Designing a helical minibinder for peroxisome biogenesis protein 19-2

A surface rich in leucine, methionine and other nonpolar residues poses a particular chemical problem. Covering it releases water, but a binder must fit its shape and also accommodate the polar groups scattered among the hydrocarbon. The site considered here is such a surface, formed mainly by helices of peroxisome biogenesis protein 19-2 from flowering plants (Mesangiospermae). All structures and effects described are computed predictions, not measurements.

The target sequence is: MESLVETMFQQLLSKEILHEPMKEIELKYPQWLEAHKDGLNQEDYDRYSHQYELIKNLNEVYEQDPDNFPKIVDLMQKMQECGQPPSDIVRELAPDLDFSNLGLL

The starting binder, 65 residues long, is: NLSPKEERKRKKREAEEIYEILEKEFNELLEFVKENGYSPDIIKKVETLKEPVLKILQIYISALN

The binder meets the target with two helices joined by a loop. The first runs past target E20, I17, L12 and M8, and the second past target F9, M76, M22, I25 and L93. Each mutant is made from, and compared with, the best design so far, called the baseline. Initially this is the starting binder.

The first mutant carries E51->Y and K55->V in the second helix, and predicted affinity stays about level. Binder E51 and K55 only graze target Q80 and Q84. The new tyrosine rests against target L102, which the valine just reaches. Trading these two charges for a little nonpolar contact at the periphery brings no evident gain, and the baseline stands.

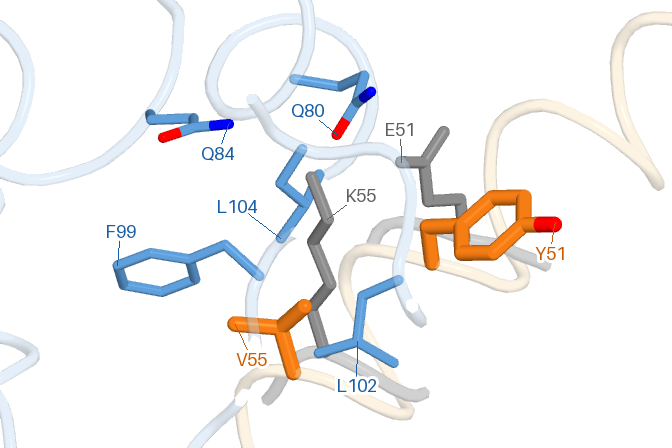
Binder replacements E51->Y and K55->V near target Q80, Q84 and L102, with old side chains in gray, new ones in orange and target residues in blue. These views use one predicted model apiece and draw its polar contacts as dashes; the description keeps to bonds found in a majority of the models.

With I59->W and Y60->V, toward the end of the second helix, computed binding goes down. Binder I59 lies against target I25 and L93, while Y60 hydrogen-bonds to target E20 and covers P21 and E24. The tryptophan reaches target I25, Y29, Q51, I55 and P85, but the valine, touching P21 and I25, cannot supply the hydrogen bond. The binder shifts, losing the salt bridge from its K11 to target E20 and the contacts of its F32 and V46, and bringing its E14 close to the like charge of E20. Extra contact at one position can evidently come with losses across the interface.

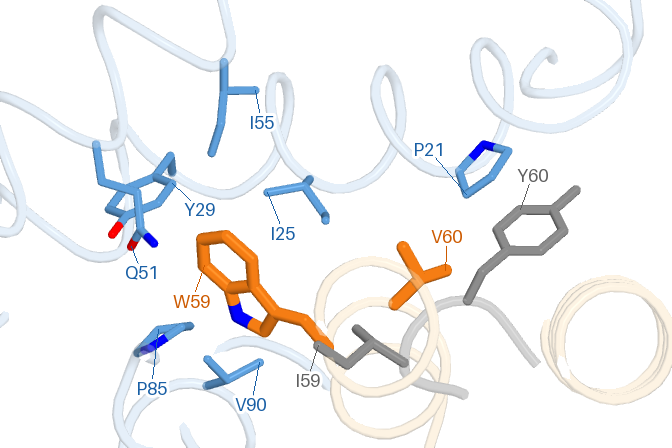
Binder I59->W and Y60->V among target P21, I25, Y29, Q51, I55 and P85.

Two lysines in the first helix, L22->K and E25->K, are expected to hurt. Binder K22 keeps the leucine's contacts with target L12 and I17 and adds a hydrogen bond to the backbone of Q11. K25, however, only brushes target M8 and L12, where the glutamate sat against L12. The cost may come from that looser fit or from positive charge beside a nonpolar patch, and the pair is dropped.

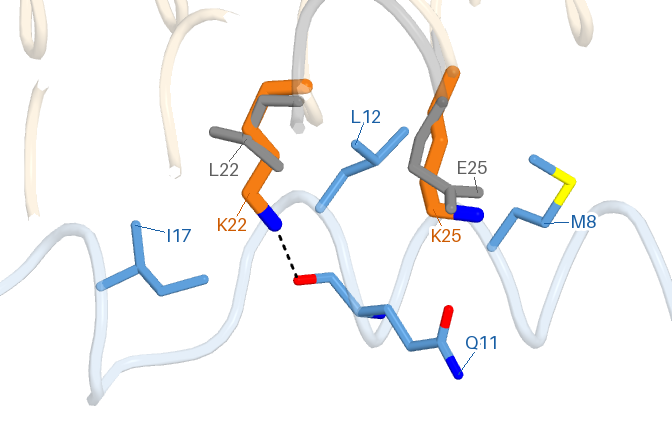
Binder L22->K and E25->K beside target M8, Q11, L12 and I17.

The single replacement T48->S, in the second helix, leaves computed binding essentially unchanged. The threonine makes only glancing contact with target Q77, and the serine does the same with Q77 and Q80. The missing methyl group seems to have little work to do, and T48 stays.

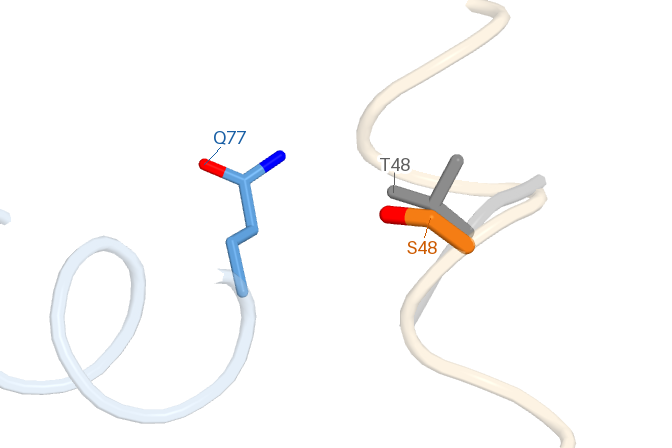
Binder T48->S next to target Q77.

Predicted affinity falls steeply when F26->L in the first helix is combined with Q58->D in the second. In the baseline, binder F26 leans on target L12 and Q58 lies at the fringe near target L97. The mutant cannot be placed reliably, so its contacts are unknown. Leucine offers less surface than the ring, and aspartate adds charge and favors helices poorly. Either could be responsible.

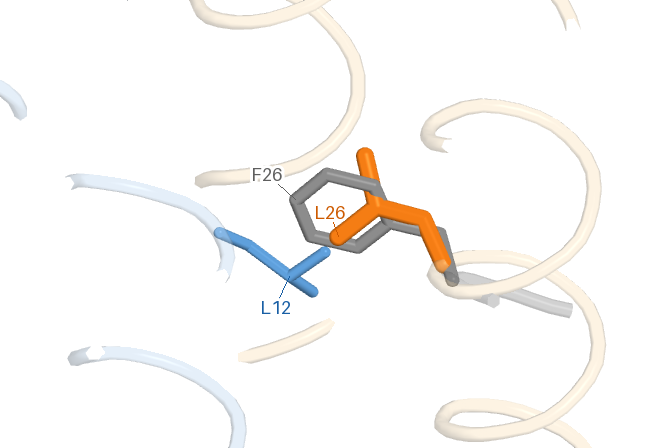
Binder F26->L beside target L12.

Pairing K11->I in the first helix with Y60->D in the second also sends computed binding far down. Both original side chains serve target E20, one through a salt bridge and the other through a hydrogen bond. No dependable model of the complex emerges, but the chemistry suggests a cause: E20 loses both partners, and an aspartate arrives where it would face the negative charges of target E20 and E24.

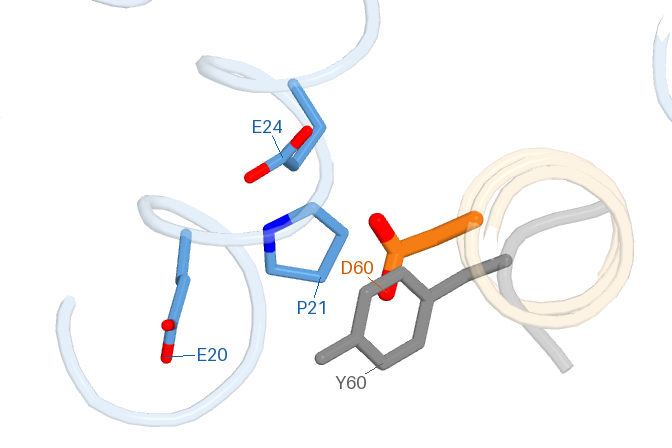
Binder Y60->D near target E20, P21 and E24.

An aromatic replacement in each helix, L22->W and K55->F, is expected to make little difference. Binder W22 still covers target L12 and I17, and it hydrogen-bonds to the L12 backbone. F55 settles against target Q84, P85 and V90, well beyond the lysine's light touch. Meanwhile binder E25, F32 and I59 lose contacts with target L12, L4 and L93, respectively. Gains and losses may cancel, and neither replacement is kept.

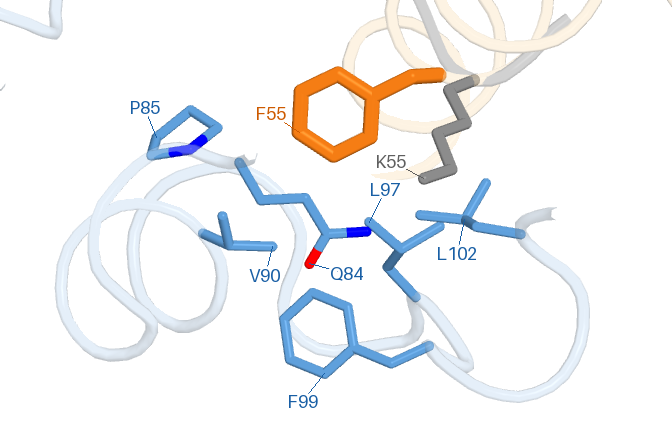
Binder K55->F with target Q84, P85, V90 and their neighbors.

When Q58->W and Y60->R are made together in the second helix, predicted affinity falls. A bulky ring replaces the glutamine near target L97, and a cation replaces the tyrosine that bonds to target E20. Arginine would seem to suit that acidic neighborhood, but the mutant's placement is too uncertain to show what either side chain does. The baseline is retained.

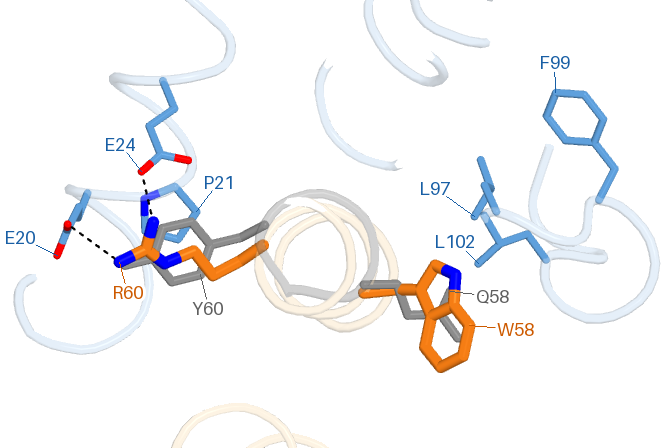
Binder Q58->W and Y60->R with target E20, P21, E24, L97, F99 and L102.

The combination of F26->H in the first helix and L57->A in the second is expected to hurt severely. Binder F26 and L57 cover the nearby target residues L12 and I17. Histidine is more polar than phenylalanine, and alanine is much shorter than leucine, so this nonpolar patch plausibly loses cover from both helices. That remains an inference, since the mutant yields no trustworthy bound structure.

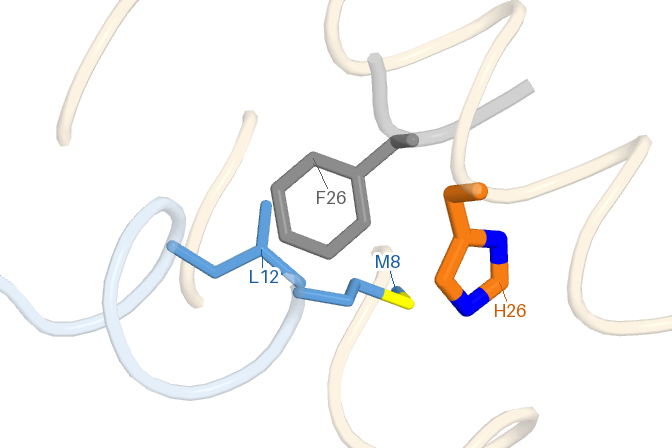
Binder F26->H near target M8 and L12.

On its own, K55->Y in the second helix barely moves predicted affinity. The ring lies against target Q84 and P85, where the lysine only skimmed Q84, while binder E25 loses its contact with target L12. Valine, phenylalanine and tyrosine have now all appeared at position 55 without benefit, suggesting that contact here counts for little. The lysine remains.

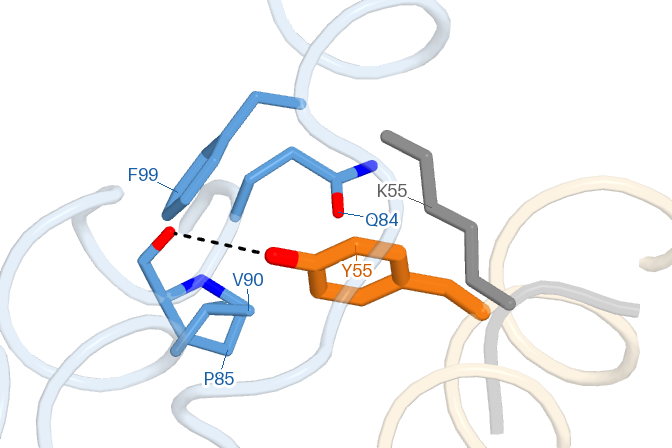
Binder K55->Y beside target Q84, P85, V90 and F99.

Computed binding goes down sharply with K11->R in the first helix and I56->M in the second. Binder K11 pairs with target E20, and I56 nestles against target M22 and M76. Arginine preserves the charge and methionine the nonpolar character, yet the complex can no longer be modelled with confidence. No contacts are available to explain this, though it warns that chemically similar side chains can differ in reach and shape.

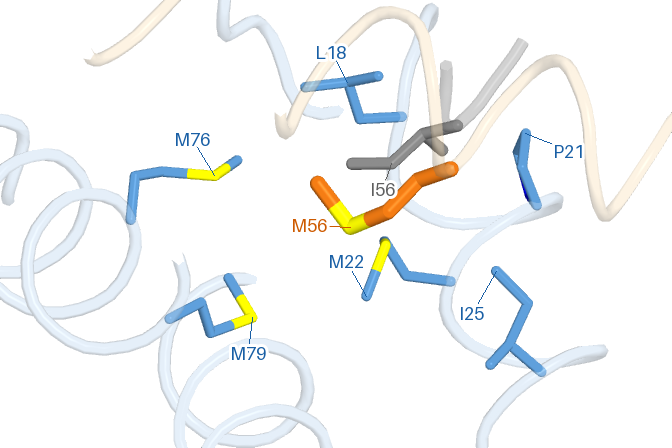
Binder I56->M among target L18, P21, M22, I25, M76 and M79.

With L22->Q alone, in the first helix, predicted affinity rises. The glutamine retains contact with target L12 and I17, and its amide donates a hydrogen bond to the L12 backbone. Binder L57 also gains contact with target L18, although E25 lets go of L12. A neutral side chain that both covers the patch and satisfies a backbone carbonyl appears to suit this spot. The hydrogen bond is no guarantee, since W22 makes one too in a double mutant that gains nothing. The Q22 mutant becomes the baseline.

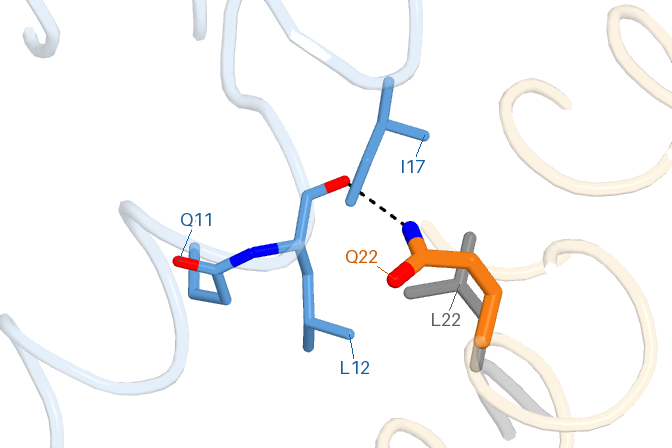
Binder L22->Q beside target Q11, L12 and I17.

On this baseline, F32->Y in the first helix with I56->G in the second is expected to hurt. The tyrosine touches target V5, just as the phenylalanine now does. Glycine gives up the isoleucine's fit against target M22 and M76, and only faintly contacts M22 and I25. Binder V53 picks up M76, apparently without compensating. The emptied space and glycine's weak helix preference make position 56 the likelier cause, though it is not tested alone. Both replacements are discarded.

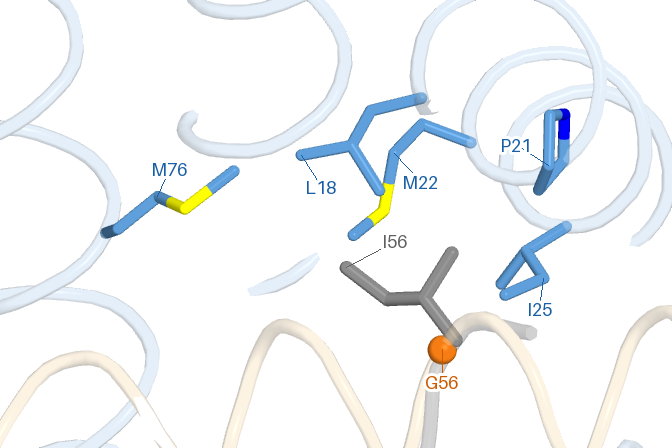
Binder I56->G among target L18, P21, M22, I25 and M76.

Computed binding goes up with F26->W in the first helix and Y38->L in the loop. Where binder F26 reaches only target L12, the larger indole spans F9, L12 and L13. L38 keeps contact with target V5 but gives up the tyrosine's contact and backbone hydrogen bond with M1. Elsewhere, binder I42 gains target E2 and K55 loses a contact with target F99. Fuller cover of the nonpolar patch is an attractive explanation, consistent with the poor showing of the L26 and H26 mutants, but the credit belongs to the pair. Both replacements enter the baseline.

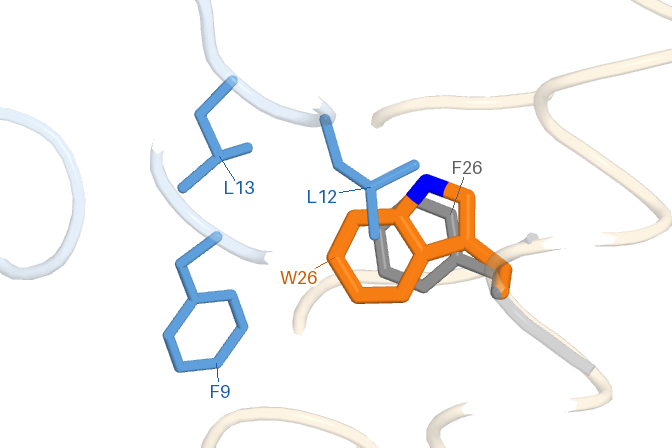
Binder F26->W against target F9, L12 and L13.

Making P52->V and Y60->R in the second helix is expected to help. The proline touches target Q80, whereas the valine also reaches M76 and restores a backbone NH to the helix. R60 stays against target E20 and P21 and exchanges the tyrosine's hydrogen bond for salt bridges to both E20 and E24. Binder K45 and T48 gain contact with target Q77, while K11 loses its bridge to E20 and F32 and I56 each shed a contact. The same arginine appeared earlier in a mutant with lower predicted affinity, beside W58 and on another baseline, so one unfavorable pair need not condemn both members. V52 and R60 are carried forward together.

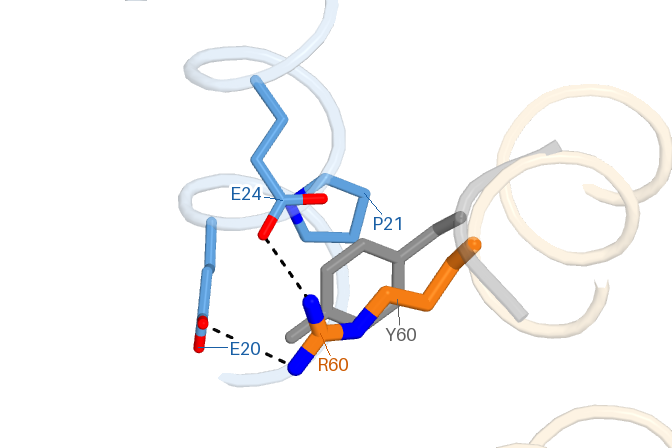
Binder Y60->R with target E20, P21 and E24.

Predicted affinity falls a long way with L49->K and Q58->E, both in the second helix. Binder L49 sits among target F9, V73 and M76. The lysine keeps F9 and M76 and hydrogen-bonds to Q77 and Q80, but it loses V73, and binder K45 loses its contacts with target F9, V73 and Q77. E58 makes no lasting contact, whereas Q58 rests on target L97 in this baseline. The new hydrogen bonds probably cannot repay the cost of putting a charge in a nonpolar pocket, though E58 may share the blame. The baseline is unchanged.

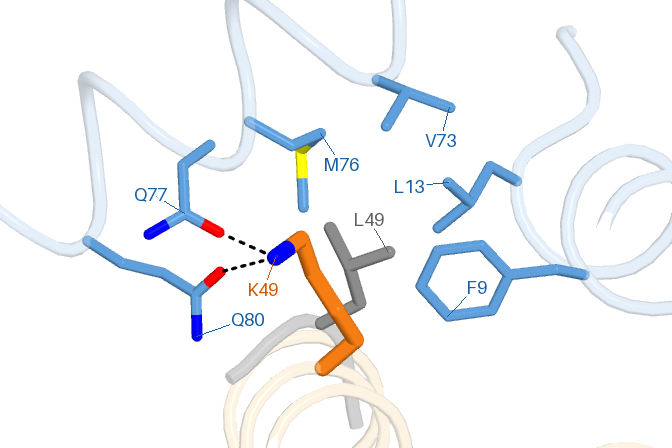
Binder L49->K among target F9, L13, V73, M76, Q77 and Q80.

For K45->D with Q58->F, again in the second helix, computed binding goes down. Binder K45 lies along target F9, V73 and Q77, presumably using its hydrocarbon stem, while the short aspartate makes only a hydrogen bond to Q77. F58 contacts target L102 in place of L97. Binder Q22, L29 and L57 also lose contacts with target L12, V5 and I17, respectively, suggesting a looser fit overall. Neither replacement is adopted.

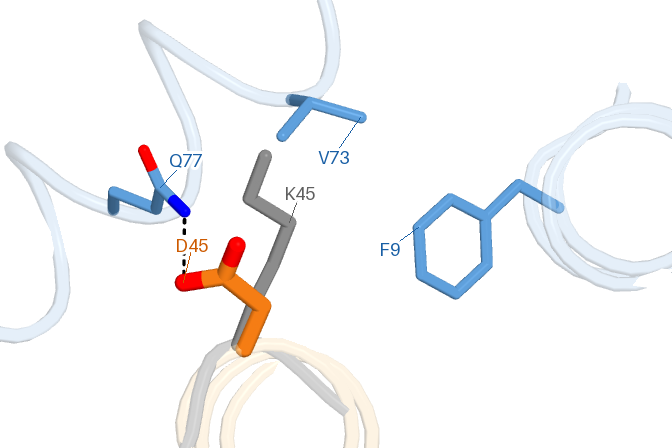
Binder K45->D near target F9, V73 and Q77.

The best design therefore carries L22->Q, F26->W, Y38->L, P52->V and Y60->R. Its predicted affinity is far above that of the starting binder, and its interface is modelled with confidence.

Its sequence is: NLSPKEERKRKKREAEEIYEIQEKEWNELLEFVKENGLSPDIIKKVETLKEVVLKILQIRISALN

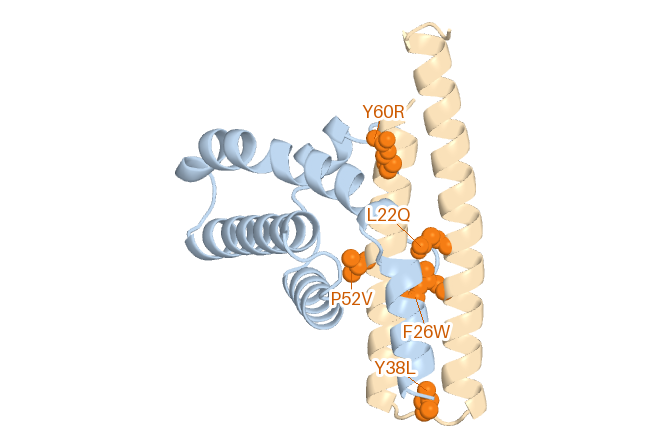
The final complex, with the target in pale blue, the binder in pale orange and the side chains that differ from the start as orange spheres.

The predictions favor a continuous nonpolar face with polar partners at its edges. On the binder's first helix, that means a large aromatic at 26 over target F9, L12 and L13, with L29 alongside. On the second, it means aliphatic side chains at 49, 52, 53, 56, 57 and 59, which between them cover target F9, I17, L18, M22, I25, V73, M76 and L93, and a long side chain at 45. At the edges, the predictions favor a neutral hydrogen-bond donor at binder 22 for the backbone of target L12, and arginine at 60 for target E20 and E24. Of the five retained replacements, only L22->Q is shown to raise computed binding by itself.

The changes to avoid, judging from paired replacements, are smaller side chains at binder 26, 56 and 57, a charge at 49, and an acid at 45 or 60. Every mutant that alters Q58 or I56 also has lower predicted affinity, always with a second replacement present, so those residues are best left alone. The variations tried at 48, 51 and 55 are expected to neither help nor hurt.